# Substitutions in a minibinder against a ribosomal protein L11 domain

The target is a eukaryotic ribosomal protein L11 C-terminal domain-containing protein.

Target sequence: MPPKFDPNEVKVIHLRATGGEVGAQSALAPKVGPLGLSPKKIGEDIAKATGDWKGLRVTVKLTIQNRQAAVSVVPSASSLVIKALKEPPRDRKKEKNIKHSKSVPLEEIIDIARIMRNRSLAKELRGTVLEILGTAFSVGCQVDGRSPKDVSDDVKAGEIDIPEE

Starting binder: GLEEEFERLVREFEEIVREVRRKGVERRDLVYLRQEFEYIALLAQQLPPEYREAVRELLELLEEVDRERERIEREERRRRRQ

Predicted complex (target, then binder):
Amino acid sequence: MPPKFDPNEVKVIHLRATGGEVGAQSALAPKVGPLGLSPKKIGEDIAKATGDWKGLRVTVKLTIQNRQAAVSVVPSASSLVIKALKEPPRDRKKEKNIKHSKSVPLEEIIDIARIMRNRSLAKELRGTVLEILGTAFSVGCQVDGRSPKDVSDDVKAGEIDIPEE
Amino acid sequence: GLEEEFERLVREFEEIVREVRRKGVERRDLVYLRQEFEYIALLAQQLPPEYREAVRELLELLEEVDRERERIEREERRRRRQ
């Protein structure tokens, strides 16, 4: 009698959400209903888990086992860059905050690249940094007060060294 | 399935690109397209490696749209200085 159900089976699905918002149950039901999950409860859990991302499109991961789901936010390069623009610099020594809204320090770009390393198309951190600089351009932020394109050119030319780690 | 969702998102991405290029590329279009690209790329990691070529092609397209926005911004800055 082969079991139809494996209580240890873990299923992972990805969903798009707007942070802090309860999505339509009609969009959730086809994805979570067959897995034994309540679309209403999952929608509420997603809104709660994404509260720090209010108003931003984010990806959530549902890790499903035994008809229960854990909700987590899957960070993206764009959301990390946007979030960095809205927070004070960690290492800027309580100076003037005049550049916060429009520029990210290169060190933070490298930190974001480390976070995104396992989802990068690149084989090494330097290439991942170039990917994050491309994202910064799309978002419209500066890096160290310069265009991300100019910073990227310096990285490619070897004028800026990127750590291997 | 996942392959069908990936292929639909790629087609929708390309359609949106054509629309925004026709209207004139705005900054919010770049943010939206980047976020769509990131989701498509995430799905591709769960698919056979040949799907990564489609992701690279979308990235090239996104970079074309980025360059169009850069040209528009240069014009806007020049007009502001004048």

All structures and binding effects here are computed estimates, which would take experiments to confirm.

## R34D and Q45R

Problem: Binder R34 hydrogen-bonds to target S138 and the G134 backbone, and binder Q45 to the target's N118 backbone. What do R34D and Q45R do?

Solution: The prediction is essentially level. D34 keeps the S138 bond, R45 only grazes target N118 and R119, and binder E38 loses its hydrogen bonds. New contacts, including a bond from binder Q35 to target S78, may compensate. The starting sequence remains the working design, which is replaced only when a variant comes out ahead.

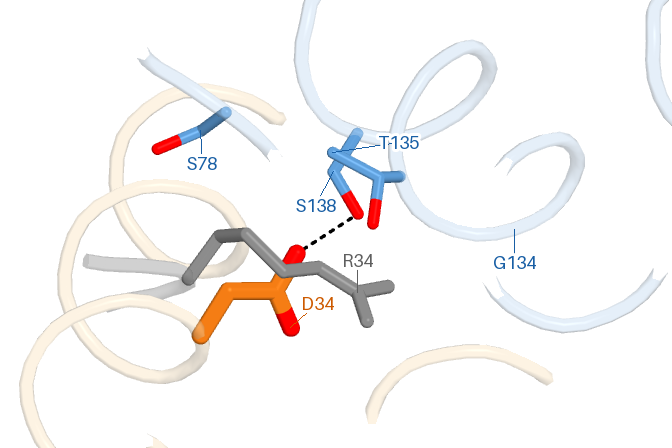
R34D is shown near target G134, T135 and S138, with the old side chain gray, the new one orange and target residues blue. Each close-up shows one of several predicted models, with close polar atoms joined by dashes; a bond that most other predictions lack is treated as absent in the text.

## E5L and E38K

Problem: Binder E5 lightly brushes target K31, while binder E38 hydrogen-bonds to target S76 and S78. How does a variant with E5L and E38K fare?

Solution: It is a far poorer predicted binder and cannot be placed reliably on the target. Lysine cannot accept hydrogen bonds as glutamate does, a plausible cause, although E5L may share the blame.

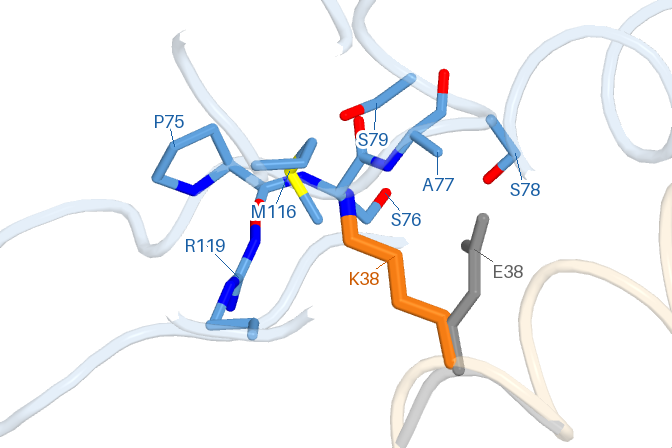
E38K is overlaid on the working design's pose near target S76, S78 and R119.

## R34Y and Q35L

Problem: Binder R34 lies against target G134, T135 and S138, and binder Q35 has only glancing contacts, including target S78. What follows from R34Y with Q35L?

Solution: The modelled interface deteriorates sharply, leaving no dependable binding arrangement. Two flexible polar side chains give way to more hydrophobic ones, which may suit this hydroxyl-rich surface poorly.

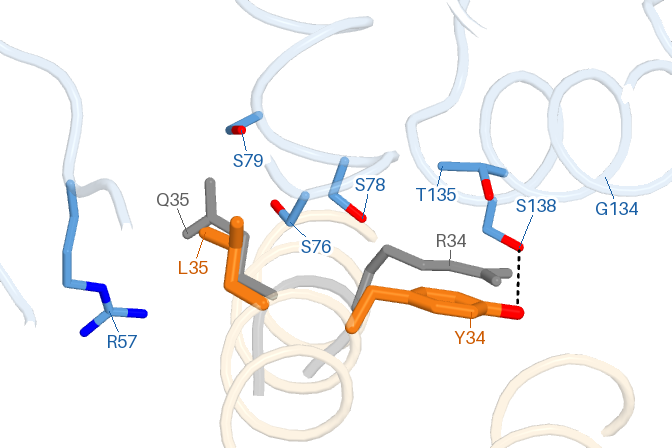
R34Y and Q35L appear beside target S78, T135 and S138.

## E38S and L59V

Problem: E38S shortens the binder side chain that bonds to target S76 and S78, and L59V trims one that skims target L121. Does size matter here?

Solution: This variant comes out behind in the prediction. S38 scarcely reaches S76, and V59 has no lasting contact. Serine is polar but probably too short to replace glutamate's bonds, though the smaller valine may also contribute.

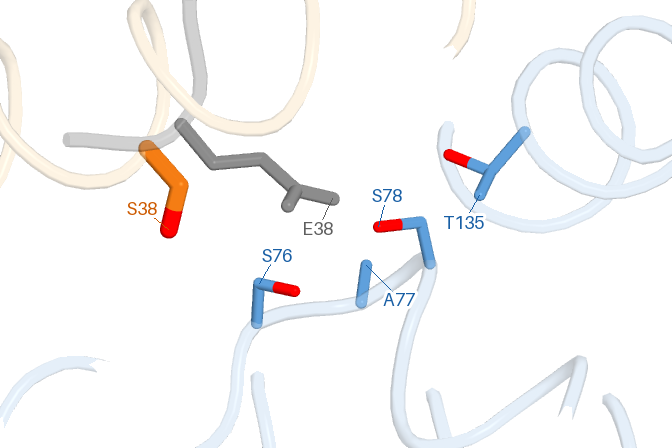
E38S is drawn with target S76, A77 and S78.

## E36R and A41F

Problem: In the binder's second helix, E36 forms a salt bridge with target R16, while A41 makes no regular contact. What is the net effect of E36R and A41F?

Solution: The modelled interface improves, and both substitutions enter the working design. The salt bridge disappears, but F41 rests against target R119, S120 and L121, and binder L42 and R56 gain contacts with target V74 and L121, respectively. The ring probably fills space that alanine leaves empty, although neither substitution is tested alone.

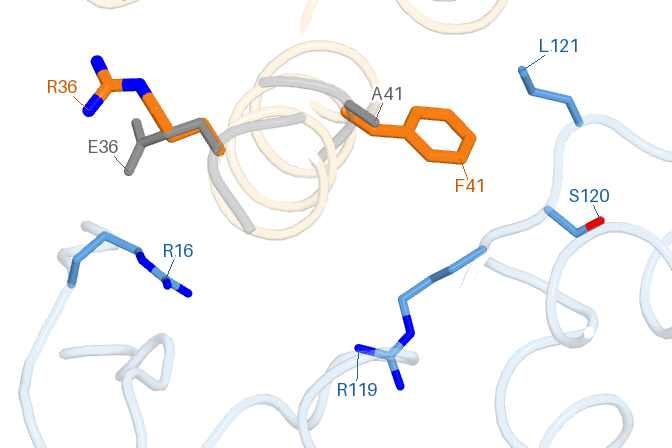
A41F and E36R are shown with target R16, R119, S120 and L121.

## R69K and E70K

Problem: In the binder's third helix, R69 has no consistent partner and E70 leans on target F137. What happens with R69K and E70K?

Solution: The variant falls far behind in the prediction, and its position on the target is uncertain. Reversing the charge at position 70 might repel nearby target K149, but no reliable contacts confirm this.

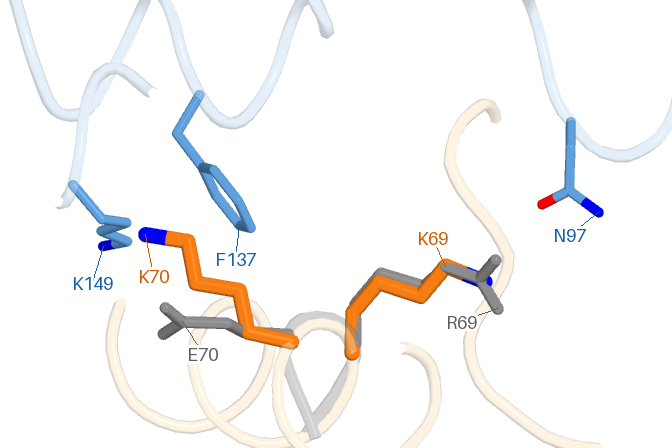
E70K and R69K are superimposed on the working design's pose near target N97, F137 and K149.

## V31M and Q45Y

Problem: Binder V31 touches target V139, while binder Q45 bonds to the target's N118 backbone and lies along R119. How do the larger side chains of V31M and Q45Y fare?

Solution: They give a much poorer predicted binder, with no trustworthy placement. Methionine may crowd the space beside V139, or the rigid tyrosine may fail to reproduce glutamine's backbone bond.

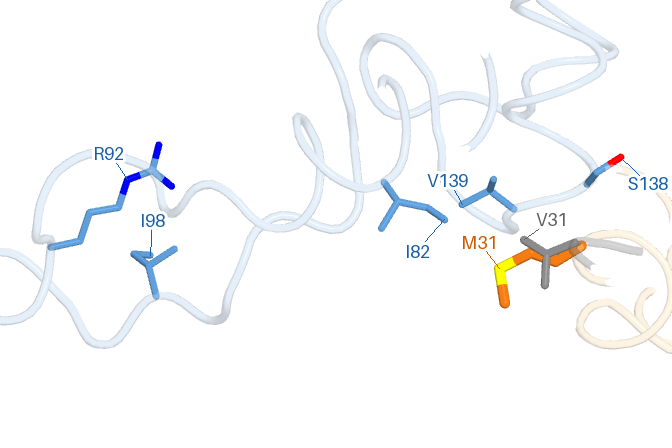
V31M appears among target I82, I98, S138 and V139.

## L30N and E70K

Problem: Binder L30 covers target F137 and S138, and binder E70 also meets F137. What comes of L30N with E70K?

Solution: The modelled interface deteriorates greatly. N30 retains only S138, K70 has no persistent contact, and binder contacts with target R119 and L121 are lost farther away. Uncovering the hydrophobic F137 ring is a likely cost. Both variants containing E70K fare badly, but each carries a second substitution.

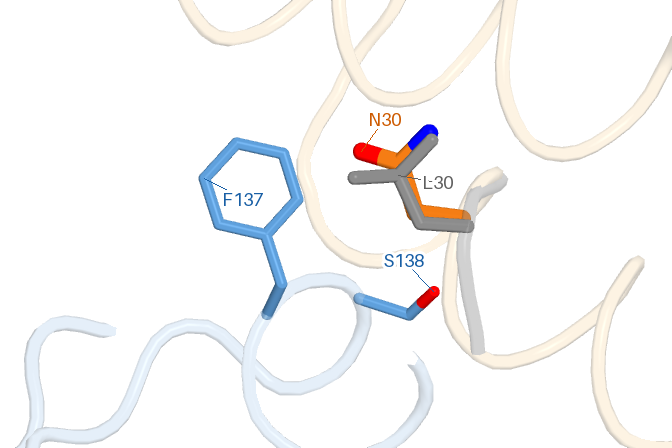
L30N is shown beside target F137 and S138.

## E38Y and Q46L

Problem: Binder E38 hydrogen-bonds to target S76 and S78, as binder Q46 does to target H14. Where do E38Y and Q46L leave the design?

Solution: It ends up far behind in the prediction, without a credible binding mode. Leucine's side chain cannot hydrogen-bond, and tyrosine may be too bulky beside the serines. Lysine, serine and tyrosine at position 38 all accompany losses, suggesting a preference for glutamate's reach and charge.

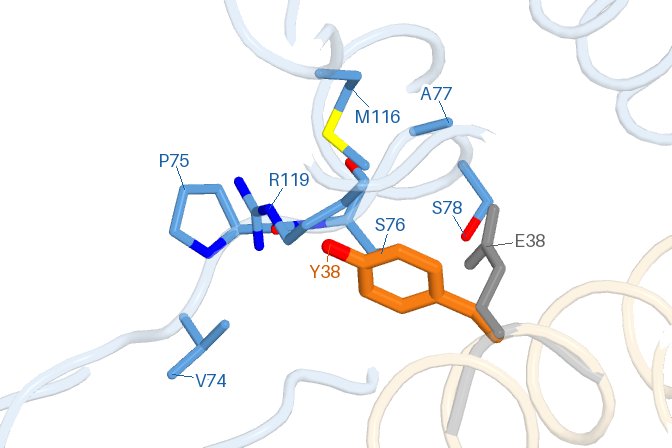
E38Y is laid onto the working design's pose near target S76, S78 and M116.

## V31A and R34Y

Problem: Binder V31 sits against target V139, and binder R34 bonds to target G134 and S138. What does pairing the smaller V31A with the aromatic R34Y do?

Solution: The result is a far poorer predicted binder whose orientation is unresolved. R34Y now accompanies a large loss with different partners, so its rigid ring is suspect, although alanine may also give up useful packing.

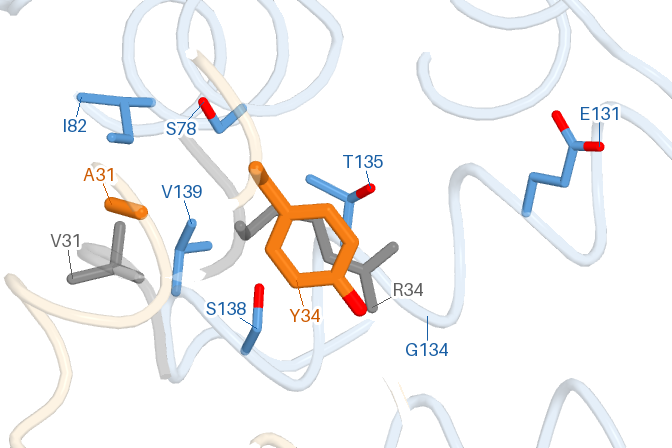
R34Y and V31A are drawn with target G134, T135, S138 and V139.

## R27M and Q46N

Problem: Binder R27 bonds to the target's F137 backbone and touches G140, while binder Q46 bonds to target H14. How do R27M and Q46N compare?

Solution: The modelled interface deteriorates. M27 contacts F137 without the hydrogen bond, and N46 hardly reaches H14. Methionine lacks a side-chain donor and asparagine is shorter than glutamine, so either lost bond could explain the result.

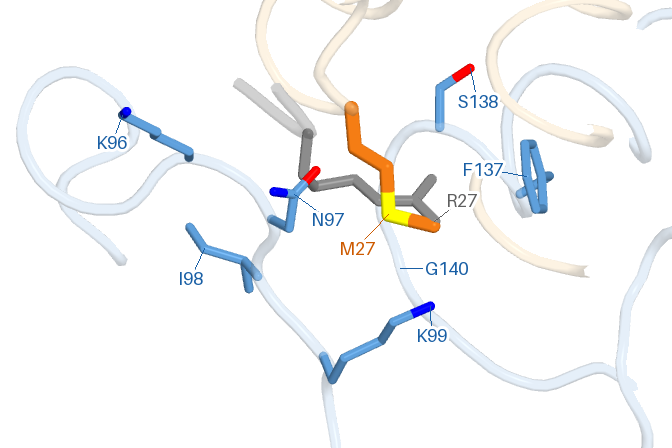
R27M appears near target N97, F137 and G140.

## Y39F and V55L

Problem: Binder Y39 lies across target H14, R16 and T59 and bonds to the H14 backbone, while binder V55 touches target L121. What do Y39F and V55L bring?

Solution: This variant is a better predicted binder and becomes the working design. F39 loses the bond but keeps its neighbours and adds target L15, whereas L55 only grazes L121. Binder E38 also loses some hydrogen bonds. Ring packing may matter more than the hydroxyl at position 39, though the contacts do not fully explain the gain.

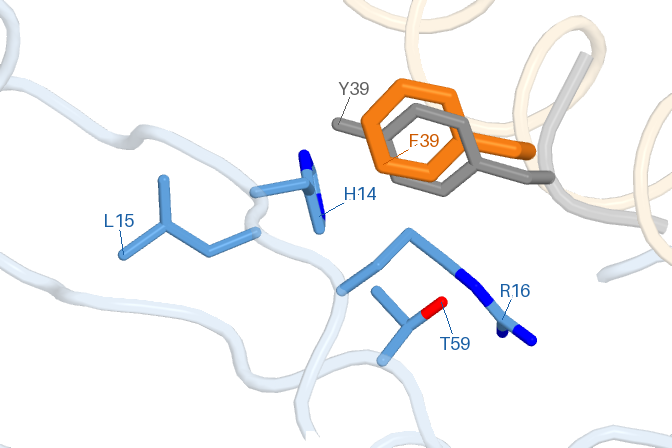
Y39F is shown against target H14, L15, R16 and T59.

## D66Y and E70V

Problem: Binder D66 now forms a salt bridge with target K149, which binder E70 also touches. What happens when D66Y and E70V remove both charges?

Solution: The variant comes out ahead in the prediction, and both substitutions are carried forward. Y66 settles against target G134 and F137, and V70 joins it on F137. Binder R34 trades its contacts with target G134 and T135 for a salt bridge to E131. Burying the F137 ring plausibly outweighs an exposed charge pair.

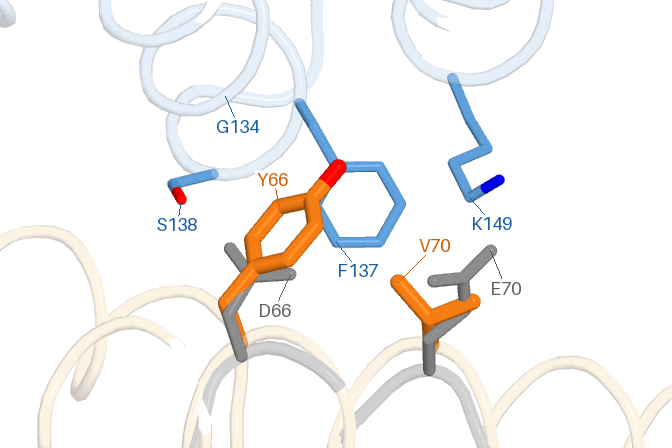
D66Y and E70V are drawn with target G134, F137 and K149.

## I16A and R67E

Problem: Neither I16, in the binder's first helix, nor R67, in its third, regularly meets the target. Do I16A and R67E make a difference?

Solution: Predicted binding stays about the same, so neither is kept. A16 remains out of contact, E67 only brushes target K149 and K156, and binder V70 gains a contact with K149. Such peripheral contacts probably add little.

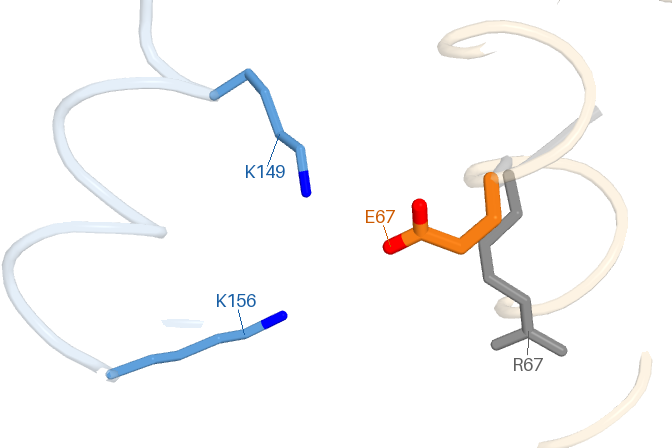
R67E appears beside target K149 and K156.

## R69L and E73I

Problem: Binder R69 and E73 both rest on target F137 in the working design. How do the hydrophobic substitutions R69L and E73I fare?

Solution: The modelled interface deteriorates severely, and no reliable arrangement emerges. Long charged side chains can lay their carbons against a ring while keeping their tips in water, which shorter, branched ones may be unable to mimic here.

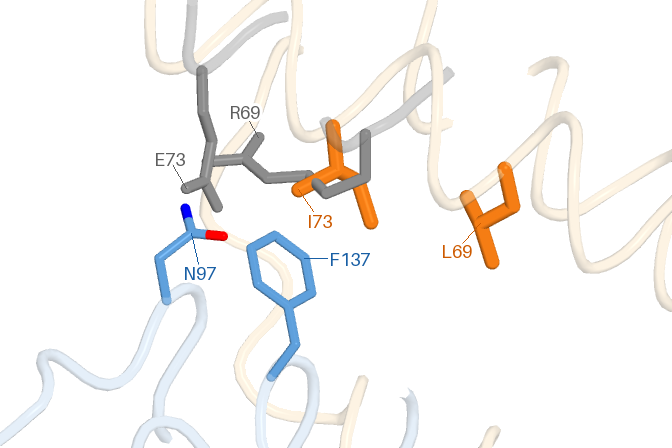
R69L and E73I are overlaid on the working design's pose near target N97 and F137.

## E26Y and R27K

Problem: Binder loop residue E26 touches target K96. Binder R27 bonds through its backbone to target N97 and also bonds to the target's F137 backbone. What follows from E26Y and R27K?

Solution: This is a much poorer predicted binder, with no well-defined position. Lysine keeps the charge but may miss arginine's bonding geometry, and tyrosine removes a potentially helpful negative charge near K96.

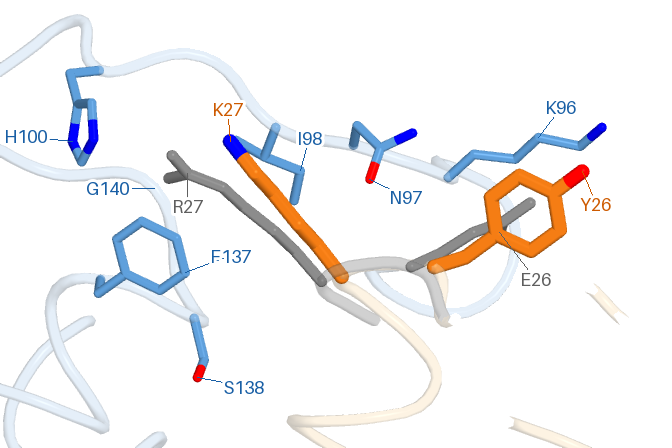
R27K and E26Y are superimposed on the working design's pose near target K96, N97 and F137.

## Q35D and F37A

Problem: Binder Q35 hydrogen-bonds to target S78, and binder F37 only skims target L121. What do Q35D and F37A change?

Solution: The prediction hardly moves, and the working design stands. D35 keeps the S78 bond, while binder A37 and L55 lose touch with L121. Binder R34 returns from target E131 to G134 and T135. Aspartate seems an adequate acceptor, and F37 appears to contribute little.

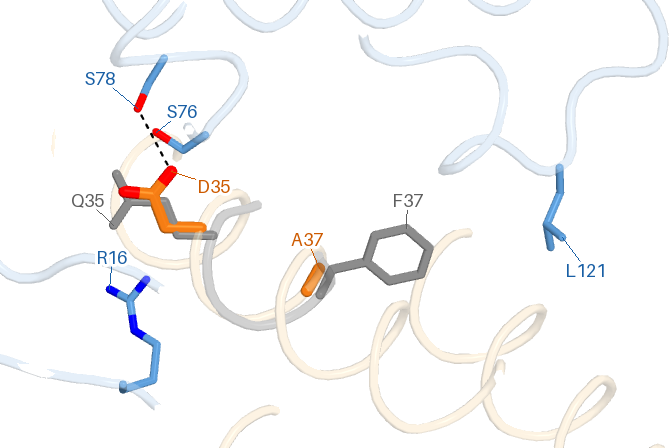
Q35D and F37A are shown with target R16, S76, S78 and L121.

## The resulting design

The best design carries E36R, Y39F, A41F, V55L, D66Y and E70V. It is a far better predicted binder than the start, with a confidently modelled interface.

Final sequence: GLEEEFERLVREFEEIVREVRRKGVERRDLVYLRQRFEFIFLLAQQLPPEYREALRELLELLEEVYRERVRIEREERRRRRQ

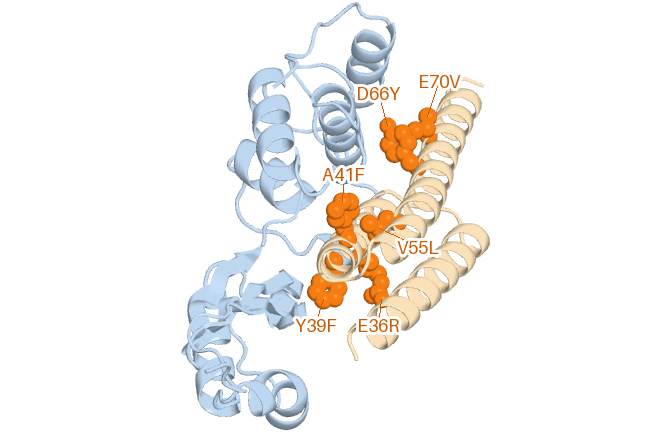
The whole final complex shows the target in pale blue and the binder in pale orange, with substituted side chains as orange spheres.

## What this target wants

Because the substitutions come in pairs, preferences at single positions are inferences. The predictions favor aromatic binder residues on three target patches: F39 across H14, L15, R16 and T59; F41 along R119 to L121; and Y66 against G134 and F137, with binder L30 and V70 also covering that ring.

They also favor keeping the binder's long polar side chains: R27 at the target's F137 backbone, E38 beside target S76 to S78, Q45 at target N118, Q46 near target V12 and H14, and R69 and E73 bordering target F137. Binder positions 34 and 35 appear to tolerate aspartate.

The predictions disfavor variants with tyrosine at binder position 34, lysine at 70, or replacements for V31 or E38. Added hydrophobic surface seems to help selectively, where it covers a target patch and leaves these long polar side chains in place.